Nanobody variants against an Alcaligenes MgtE intracellular domain-containing protein

The target was the magnesium transporter MgtE intracellular domain-containing protein from Alcaligenes.

Target sequence: MFRLNLFRSAPHNNALQDALRLAASRQRQGYLLELLQTHGAREFAYALNDLSGRTIENALSTLPTVERSQVLKHLSRRAKARLNDVEGFRYQPTHAVLTLPSFVM

Starting nanobody (numbered sequentially, not by an antibody scheme): QLQLVESGGGLVQAGGSLRLSCTASGRVSVMGWFRQGPGKEREFVALIYWNRGNTSYADSVKGRFTISRDNAKNTLYLQMNSLKSEDTAVYYCAFRRLSYATPGVDIYWGKGTRVTVSS

Backbone model:
Amino acid sequence: MFRLNLFRSAPHNNALQDALRLAASRQRQGYLLELLQTHGAREFAYALNDLSGRTIENALSTLPTVERSQVLKHLSRRAKARLNDVEGFRYQPTHAVLTLPSFVM
Amino acid sequence: QLQLVESGGGLVQAGGSLRLSCTASGRVSVMGWFRQGPGKEREFVALIYWNRGNTSYADSVKGRFTISRDNAKNTLYLQMNSLKSEDTAVYYCAFRRLSYATPGVDIYWGKGTRVTVSS
Repeated sequence: MFRLNLFRSAPHNNALQDALRLAASRQRQGYLLELLQTHGAREFAYALNDLSGRTIENALSTLPTVERSQVLKHLSRRAKARLNDVEGFRYQPTHAVLTLPSFVM
Repeated sequence: QLQLVESGGGLVQAGGSLRLSCTASGRVSVMGWFRQGPGKEREFVALIYWNRGNTSYADSVKGRFTISRDNAKNTLYLQMNSLKSEDTAVYYCAFRRLSYATPGVDIYWGKGTRVTVSS
């Protein structure tokens, strides 16, 4: 019996996905931006791909316009379809500027 | 648990160079250097976003200092060139660590390394 799964790359990072679910629902913009900067738009979008359309919408509506577009670019077709089905979905402009982290706290 | 170890400080003549290093443990999002001169408040020097590599510098050090990283060693560097007496300070490494289980960011400070620039 041949077990190909033993030689594949590690599965998707569930810790990032769980963190995104919580941070998006609580609209934690600073933390979401830090996750995006740390992981990049591709990995960030991959973690969103299996989440509900409402959660994806919450994450995207919290991001500034440029970052939102970068993440949208990498979302799967199925995730985009779920997002488009969300009632009231539209880009809500955010004027929040990405700020440098404080090390003084 | 021990998070940050700075090294590379010392006494150097004005116009000289030093290289500071700082080794972190765990996943970091942003690392940076701060300094505190005699009788002064701690001030920002430079930072780098760990994965993306974007950098930012205080105006007072632009063109003279370079922040960099070695991902394999989880080590942050500060190359300090054209040193001036006003660069005399204790230099601190700091980082922001992402927490995923209880989502958030923790901030850790090193113990500091002294840099003295003599004329």

All structures and binding outcomes were computed, and none was measured.

The predicted affinity of the R27L/R96N mutant came out far behind that of the starting design. No reliable complex was obtained. Binder R96 had formed a salt bridge with target E34 and contacted target P101, S102 and F103, whereas binder R27 only grazed target H39. Losing R96 seemed the likelier cause, but the mutations were not separated.

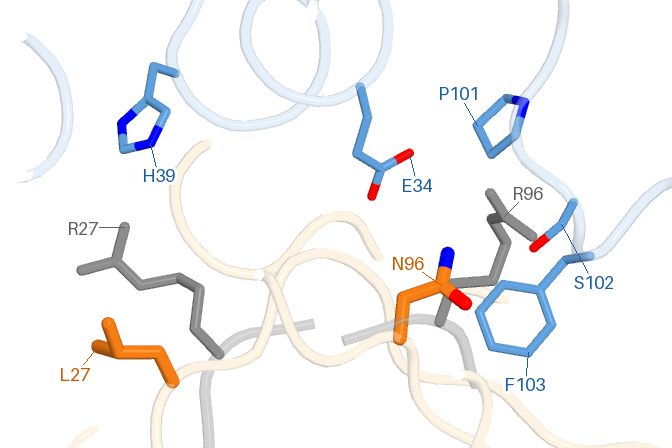
R96N and R27L with target E34, H39 and P101 to F103; old side chains are gray, new ones orange and target residues blue. Each close-up shows one of several predicted models, with close polar atoms joined by dashes; only those that persist from model to model count as bonds in the text.

Modelled binding under S99A/Y100D was severely impaired relative to the start. Binder Y100 had rested against target A15, L16, A19, L35 and H39, hydrogen bonding to the histidine, while binder S99 bonded to target Y31 through its backbone. The mutant could not be placed reliably, plausibly because a short, charged aspartate suited that largely nonpolar patch poorly.

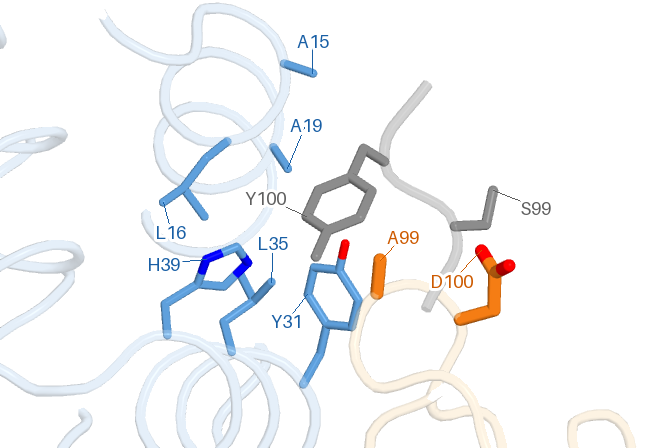
Y100D and S99A overlaid on the earlier pose, with target A15, L16, A19, Y31, L35 and H39.

The S99D/P103L change increased the binder's predicted affinity, and this mutant became the current lead. Binder L103 kept the proline's contacts with target L22 and Y31 and added packing against target A19, A23 and R28. Both mutated positions retained their backbone hydrogen bonds. Broader nonpolar coverage by leucine offered an explanation, although a contribution from D99 could not be excluded.

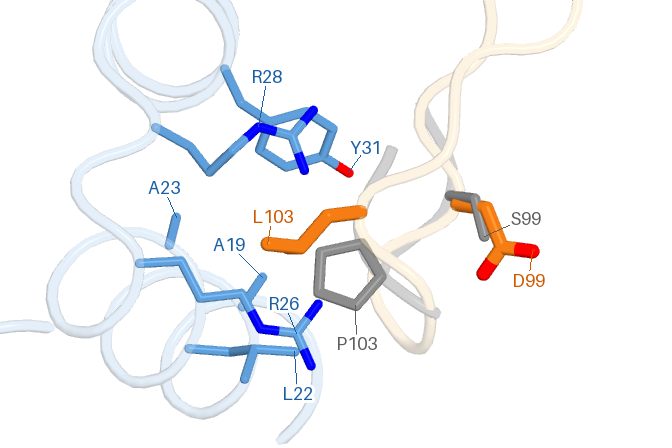
P103L and S99D with target A19, L22, A23, R28 and Y31.

N54S produced essentially unaltered binding in the prediction and was not kept. Binder N54 had only brushed target Q37, and serine made no consistent contact, so there was apparently little to lose.

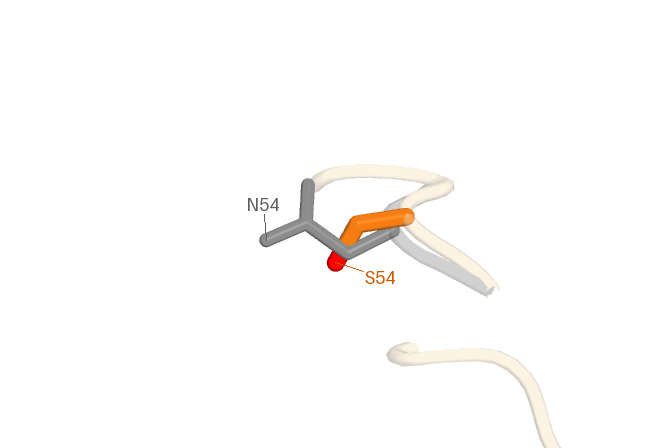
N54S, with the old binder overlaid on the new pose.

With L103Q swapped in, the nanobody was predicted to be a far weaker binder than the current lead. No dependable binding arrangement emerged. Glutamine's polar amide was probably a poor replacement for leucine against target A19, L22, A23 and Y31.

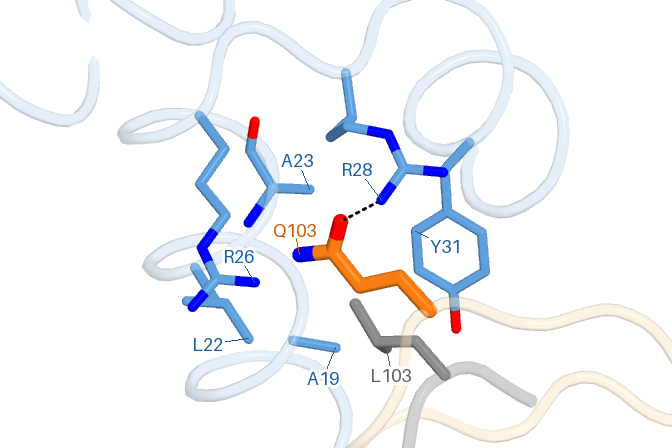
L103Q with target A19, L22, A23, R28 and Y31.

The computed affinity of N51T/D99N came out about even with the current lead, which was retained. Binder T51 hydrogen bonded to the backbone of target Q37, as asparagine had, and also to that of T38. Binder N99 preserved the main-chain bond to target Y31, suggesting that a negative charge was unnecessary there.

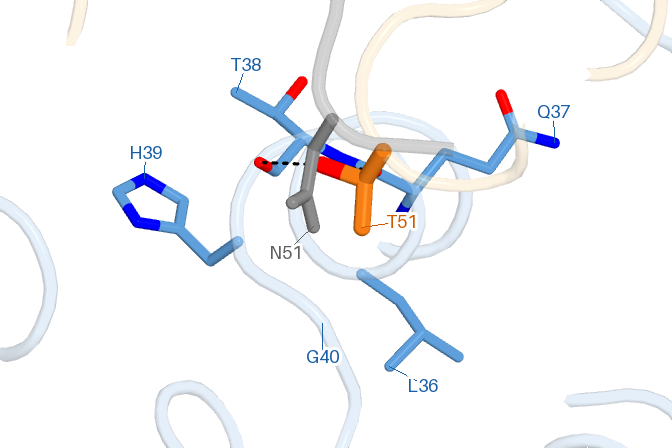
N51T beside target L36 to G40.

Predicted binding under V30Y/L98R was greatly impaired. Binder L98 had packed against target Y31, E34 and L35, while binder V30 lay at the edge of target E34. Either a charge among the leucine's nonpolar partners or added bulk at position 30 could have explained the absence of a reliable complex.

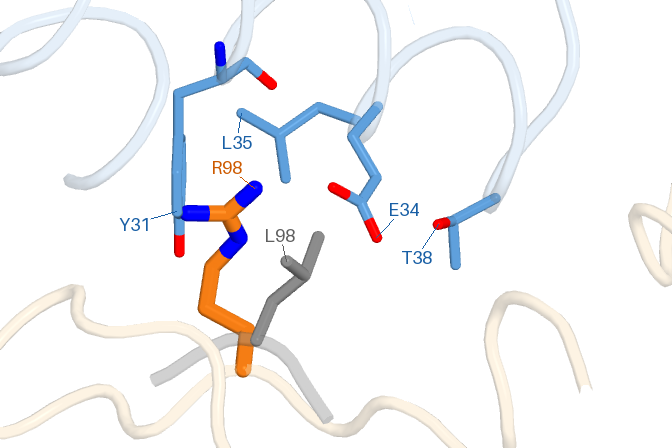
L98R overlaid on the earlier pose, with target Y31, E34, L35 and T38.

On its own, Y100D sharply decreased the binder's computed affinity. The mutant lacked a well-defined pose, showing that this mutation was damaging without S99A. Aspartate presumably could not replace the ring's packing against target A15, L16, A19 and L35.

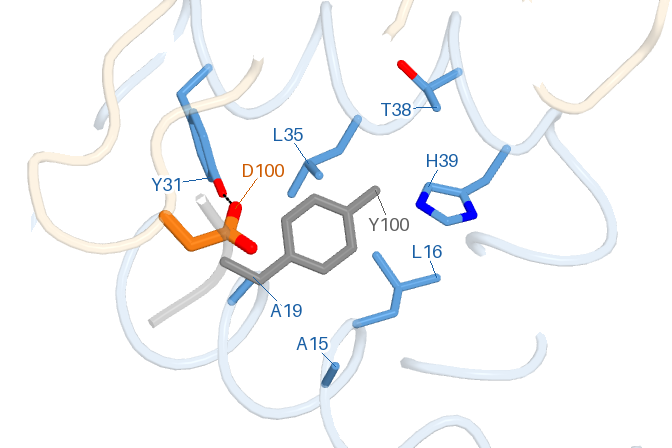
Y100D with target A15, L16, A19, L35 and H39.

N51G produced about the same predicted binding and was not adopted. Glycine used its own backbone to hydrogen bond with the backbone of target Q37 and T38. Together with the threonine result, this suggested that the asparagine side chain was dispensable.

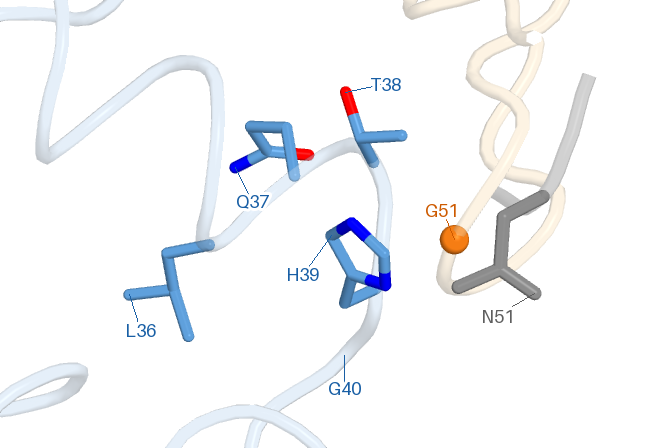
N51G beside target L36 to G40.

Swapping in V30S gave a stronger predicted binder, which became the current lead, carrying S99D and P103L as well. Valine had scarcely reached target E34, and serine made no stable contact, but the nanobody shifted. Binder Y49 gained a hydrogen bond to target E34 and packing against T38, and binder N54 bonded to the backbone of target Q37. Binder R96 lost its packing against target E34 but kept the salt bridge. The benefit therefore appeared indirect.

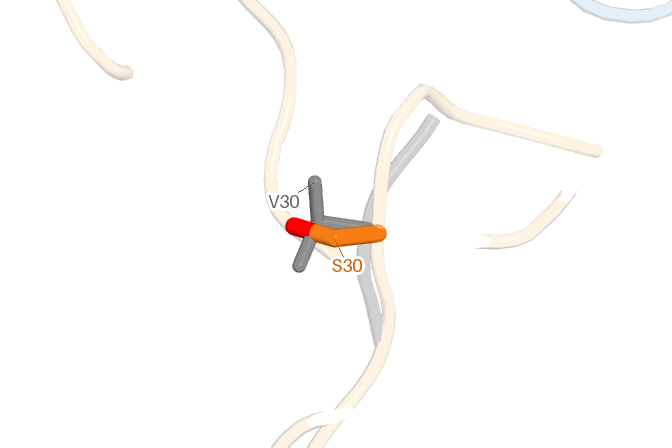
V30S, with the old binder overlaid on the new pose.

The modelled affinity of R27W/L103Q fell far behind the current lead. In a shifted pose, binder W27 lay against target R8 to P11, and binder Q103 kept most of leucine's contacts while adding hydrogen bonds to target A19 and R28. However, packing of position 103 against target A19 disappeared, as did the contacts of binder Y49 with target T38 and binder N54 with target Q37. The result agreed with that of L103Q alone, although the effect of W27 remained unresolved.

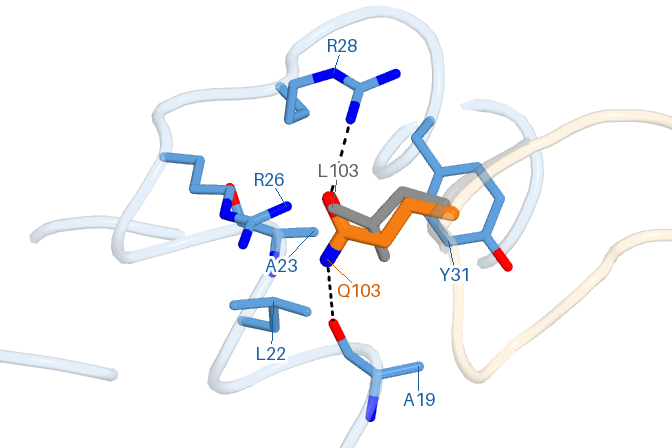
L103Q in the double mutant, with target A19, L22, A23, R28 and Y31.

Computed binding under R96K was preserved, and the current lead stayed unchanged. Lysine maintained the salt bridge with target E34 and, as the pose moved, reached target S102 and F103 without evident benefit. Positive charge seemed to matter more than which basic residue supplied it.

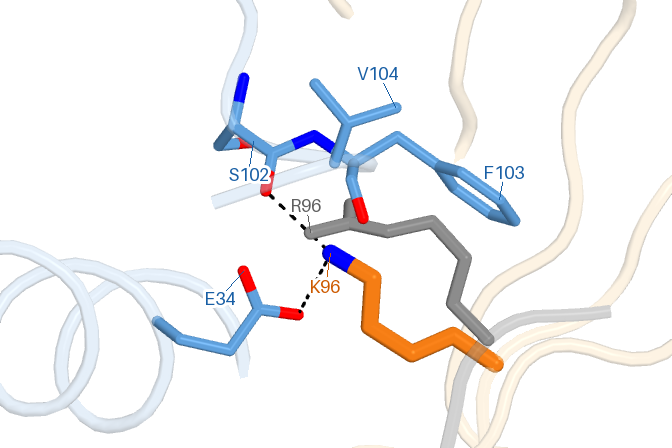
R96K with target E34 and S102 to V104, the old binder overlaid on the new pose.

The L103Y change greatly decreased predicted affinity. No trustworthy pose was found. Leucine had fitted among target A19, L22, A23, R28 and Y31, where a larger, rigid ring with a polar hydroxyl may have been hard to accommodate.

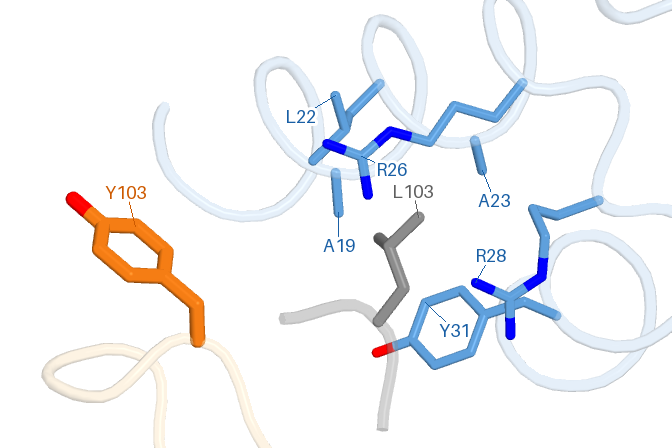
L103Y overlaid on the earlier pose, with target A19, L22, A23, R28 and Y31.

Y49S produced much weaker modelled binding. Tyrosine had hydrogen bonded to target E34 and packed against Q37 and T38, whereas serine only skimmed Q37. The nanobody moved, and although binder S29 picked up target E34, binder R52 lost target H39 and G40, and binder N54 lost its bond to target Q37. Serine's hydroxyl apparently could not substitute without the ring's reach and surface.

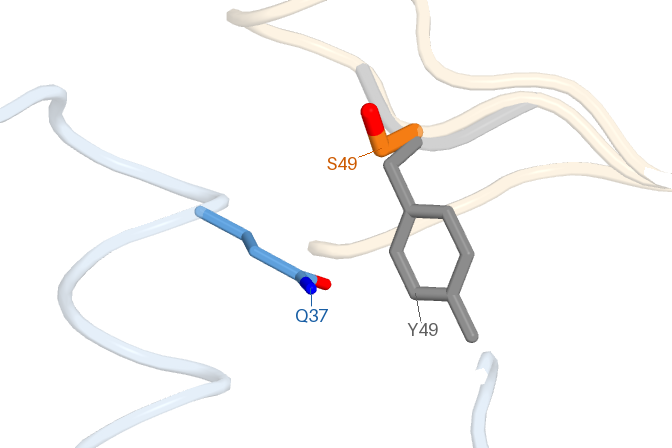
Y49S with target Q37, the old binder overlaid on the new pose.

With Y100W/Y108L swapped in, the nanobody ended up a far weaker predicted binder. Its placement became uncertain. Binder Y108 had made no persistent contact, so a poor fit of tryptophan near target A15, L16 and H39 was the simpler explanation, though neither mutation was tested alone.

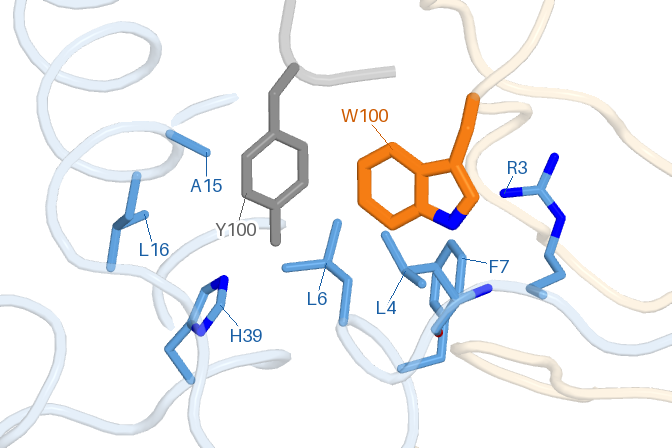
Y100W overlaid on the earlier pose, with target residues including L6, F7, A15, L16 and H39.

The expected affinity of Y49R came out far behind the current lead. Arginine still touched target Q37 but lost the contacts with E34 and T38. As with serine, the pose shifted and binder R52 and N54 lost contacts. New packing of binder F34, L47 and A94 against target F103 evidently did not compensate.

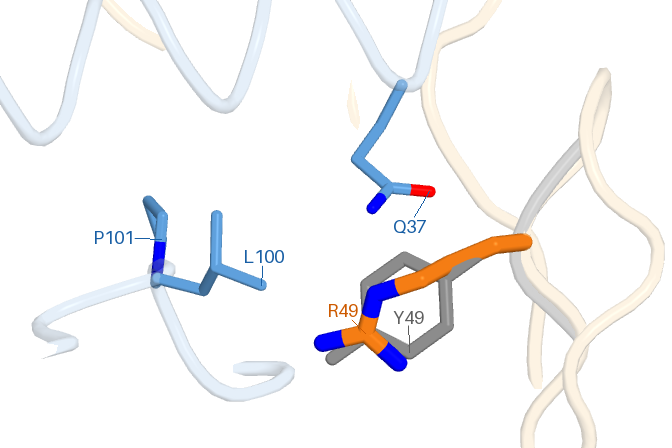
Y49R with target Q37, L100 and P101, the old binder overlaid on the new pose.

Predicted binding under G26L/Y100R was severely impaired. No convincing complex formed. Binder G26 had no regular target partner, so the likelier problem was a flexible, charged arginine on the tyrosine's largely nonpolar site, although G26L may have contributed.

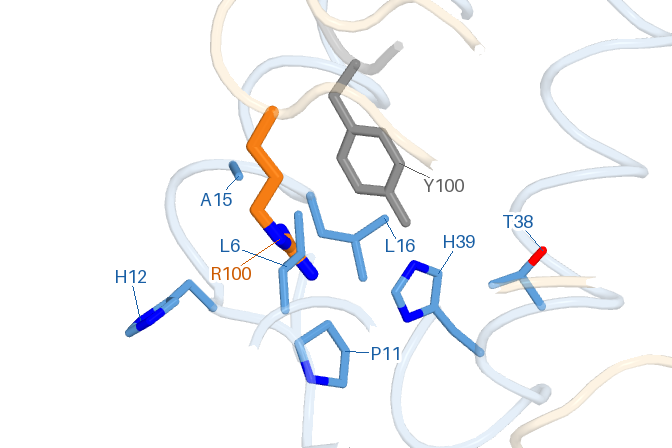
Y100R overlaid on the earlier pose, with target residues including H12, A15, L16, T38 and H39.

The Y100F change steeply decreased computed affinity. Although only a hydroxyl was removed, the binder could no longer be positioned with confidence. This suggested that the hydrogen bond to target H39 was important and that an aromatic ring alone was insufficient.

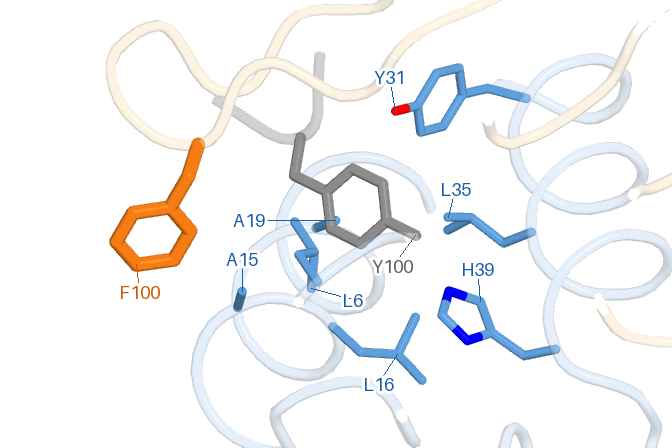
Y100F overlaid on the earlier pose, with target A15, L16, A19, L35 and H39.

A101I produced tighter predicted binding and was carried forward. Alanine had made marginal contact with target L22, and isoleucine had no consistent target partner. The pose shifted, but the contacts did not explain the gain.

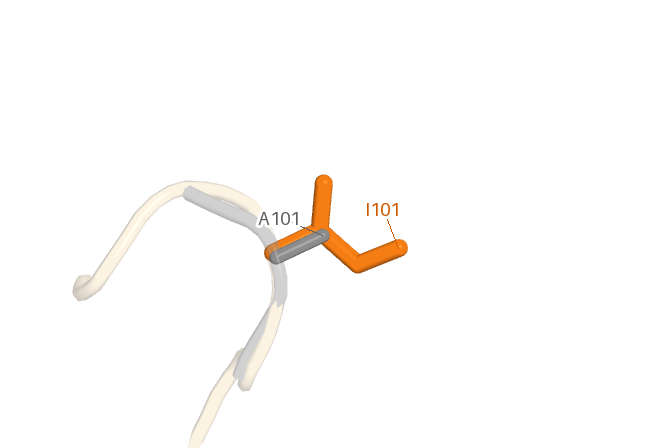
Close-up of A101I.

The best design combined V30S, S99D, A101I and P103L. It had a confidently modelled interface and was predicted to bind far better than the start.

Final sequence: QLQLVESGGGLVQAGGSLRLSCTASGRVSSMGWFRQGPGKEREFVALIYWNRGNTSYADSVKGRFTISRDNAKNTLYLQMNSLKSEDTAVYYCAFRRLDYITLGVDIYWGKGTRVTVSS

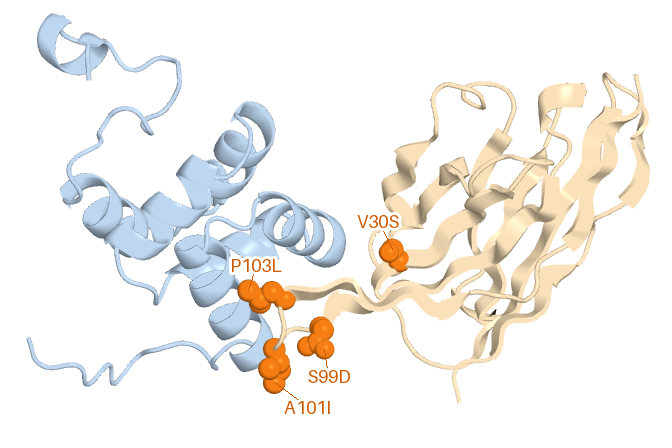
The final complex, with the target pale blue, the binder pale orange and side chains that differ from the start as orange spheres.

Overall, the predictions favored a binder anchored on the target's helices through positions 100, 103 and 49. Position 100 called for tyrosine, to cover target A15, L16, A19 and L35 and hydrogen bond to H39. Position 103 did best with an aliphatic leucine against target A19, L22, A23, R28 and Y31, and position 49 with a tyrosine reaching target E34, Q37 and T38. A basic residue at 96 opposite target E34 and leucine at 98 near target L35 also appeared favored, although each was removed only in a double mutant. Serine at 30 and isoleucine at 101 helped without steady contacts of their own, while binder positions 51, 54 and 99 tolerated modest changes. The predictions argued against replacing either interface tyrosine, even with phenylalanine at 100, against polar or aromatic residues at 103, and against placing charge on the nonpolar patch around target L35.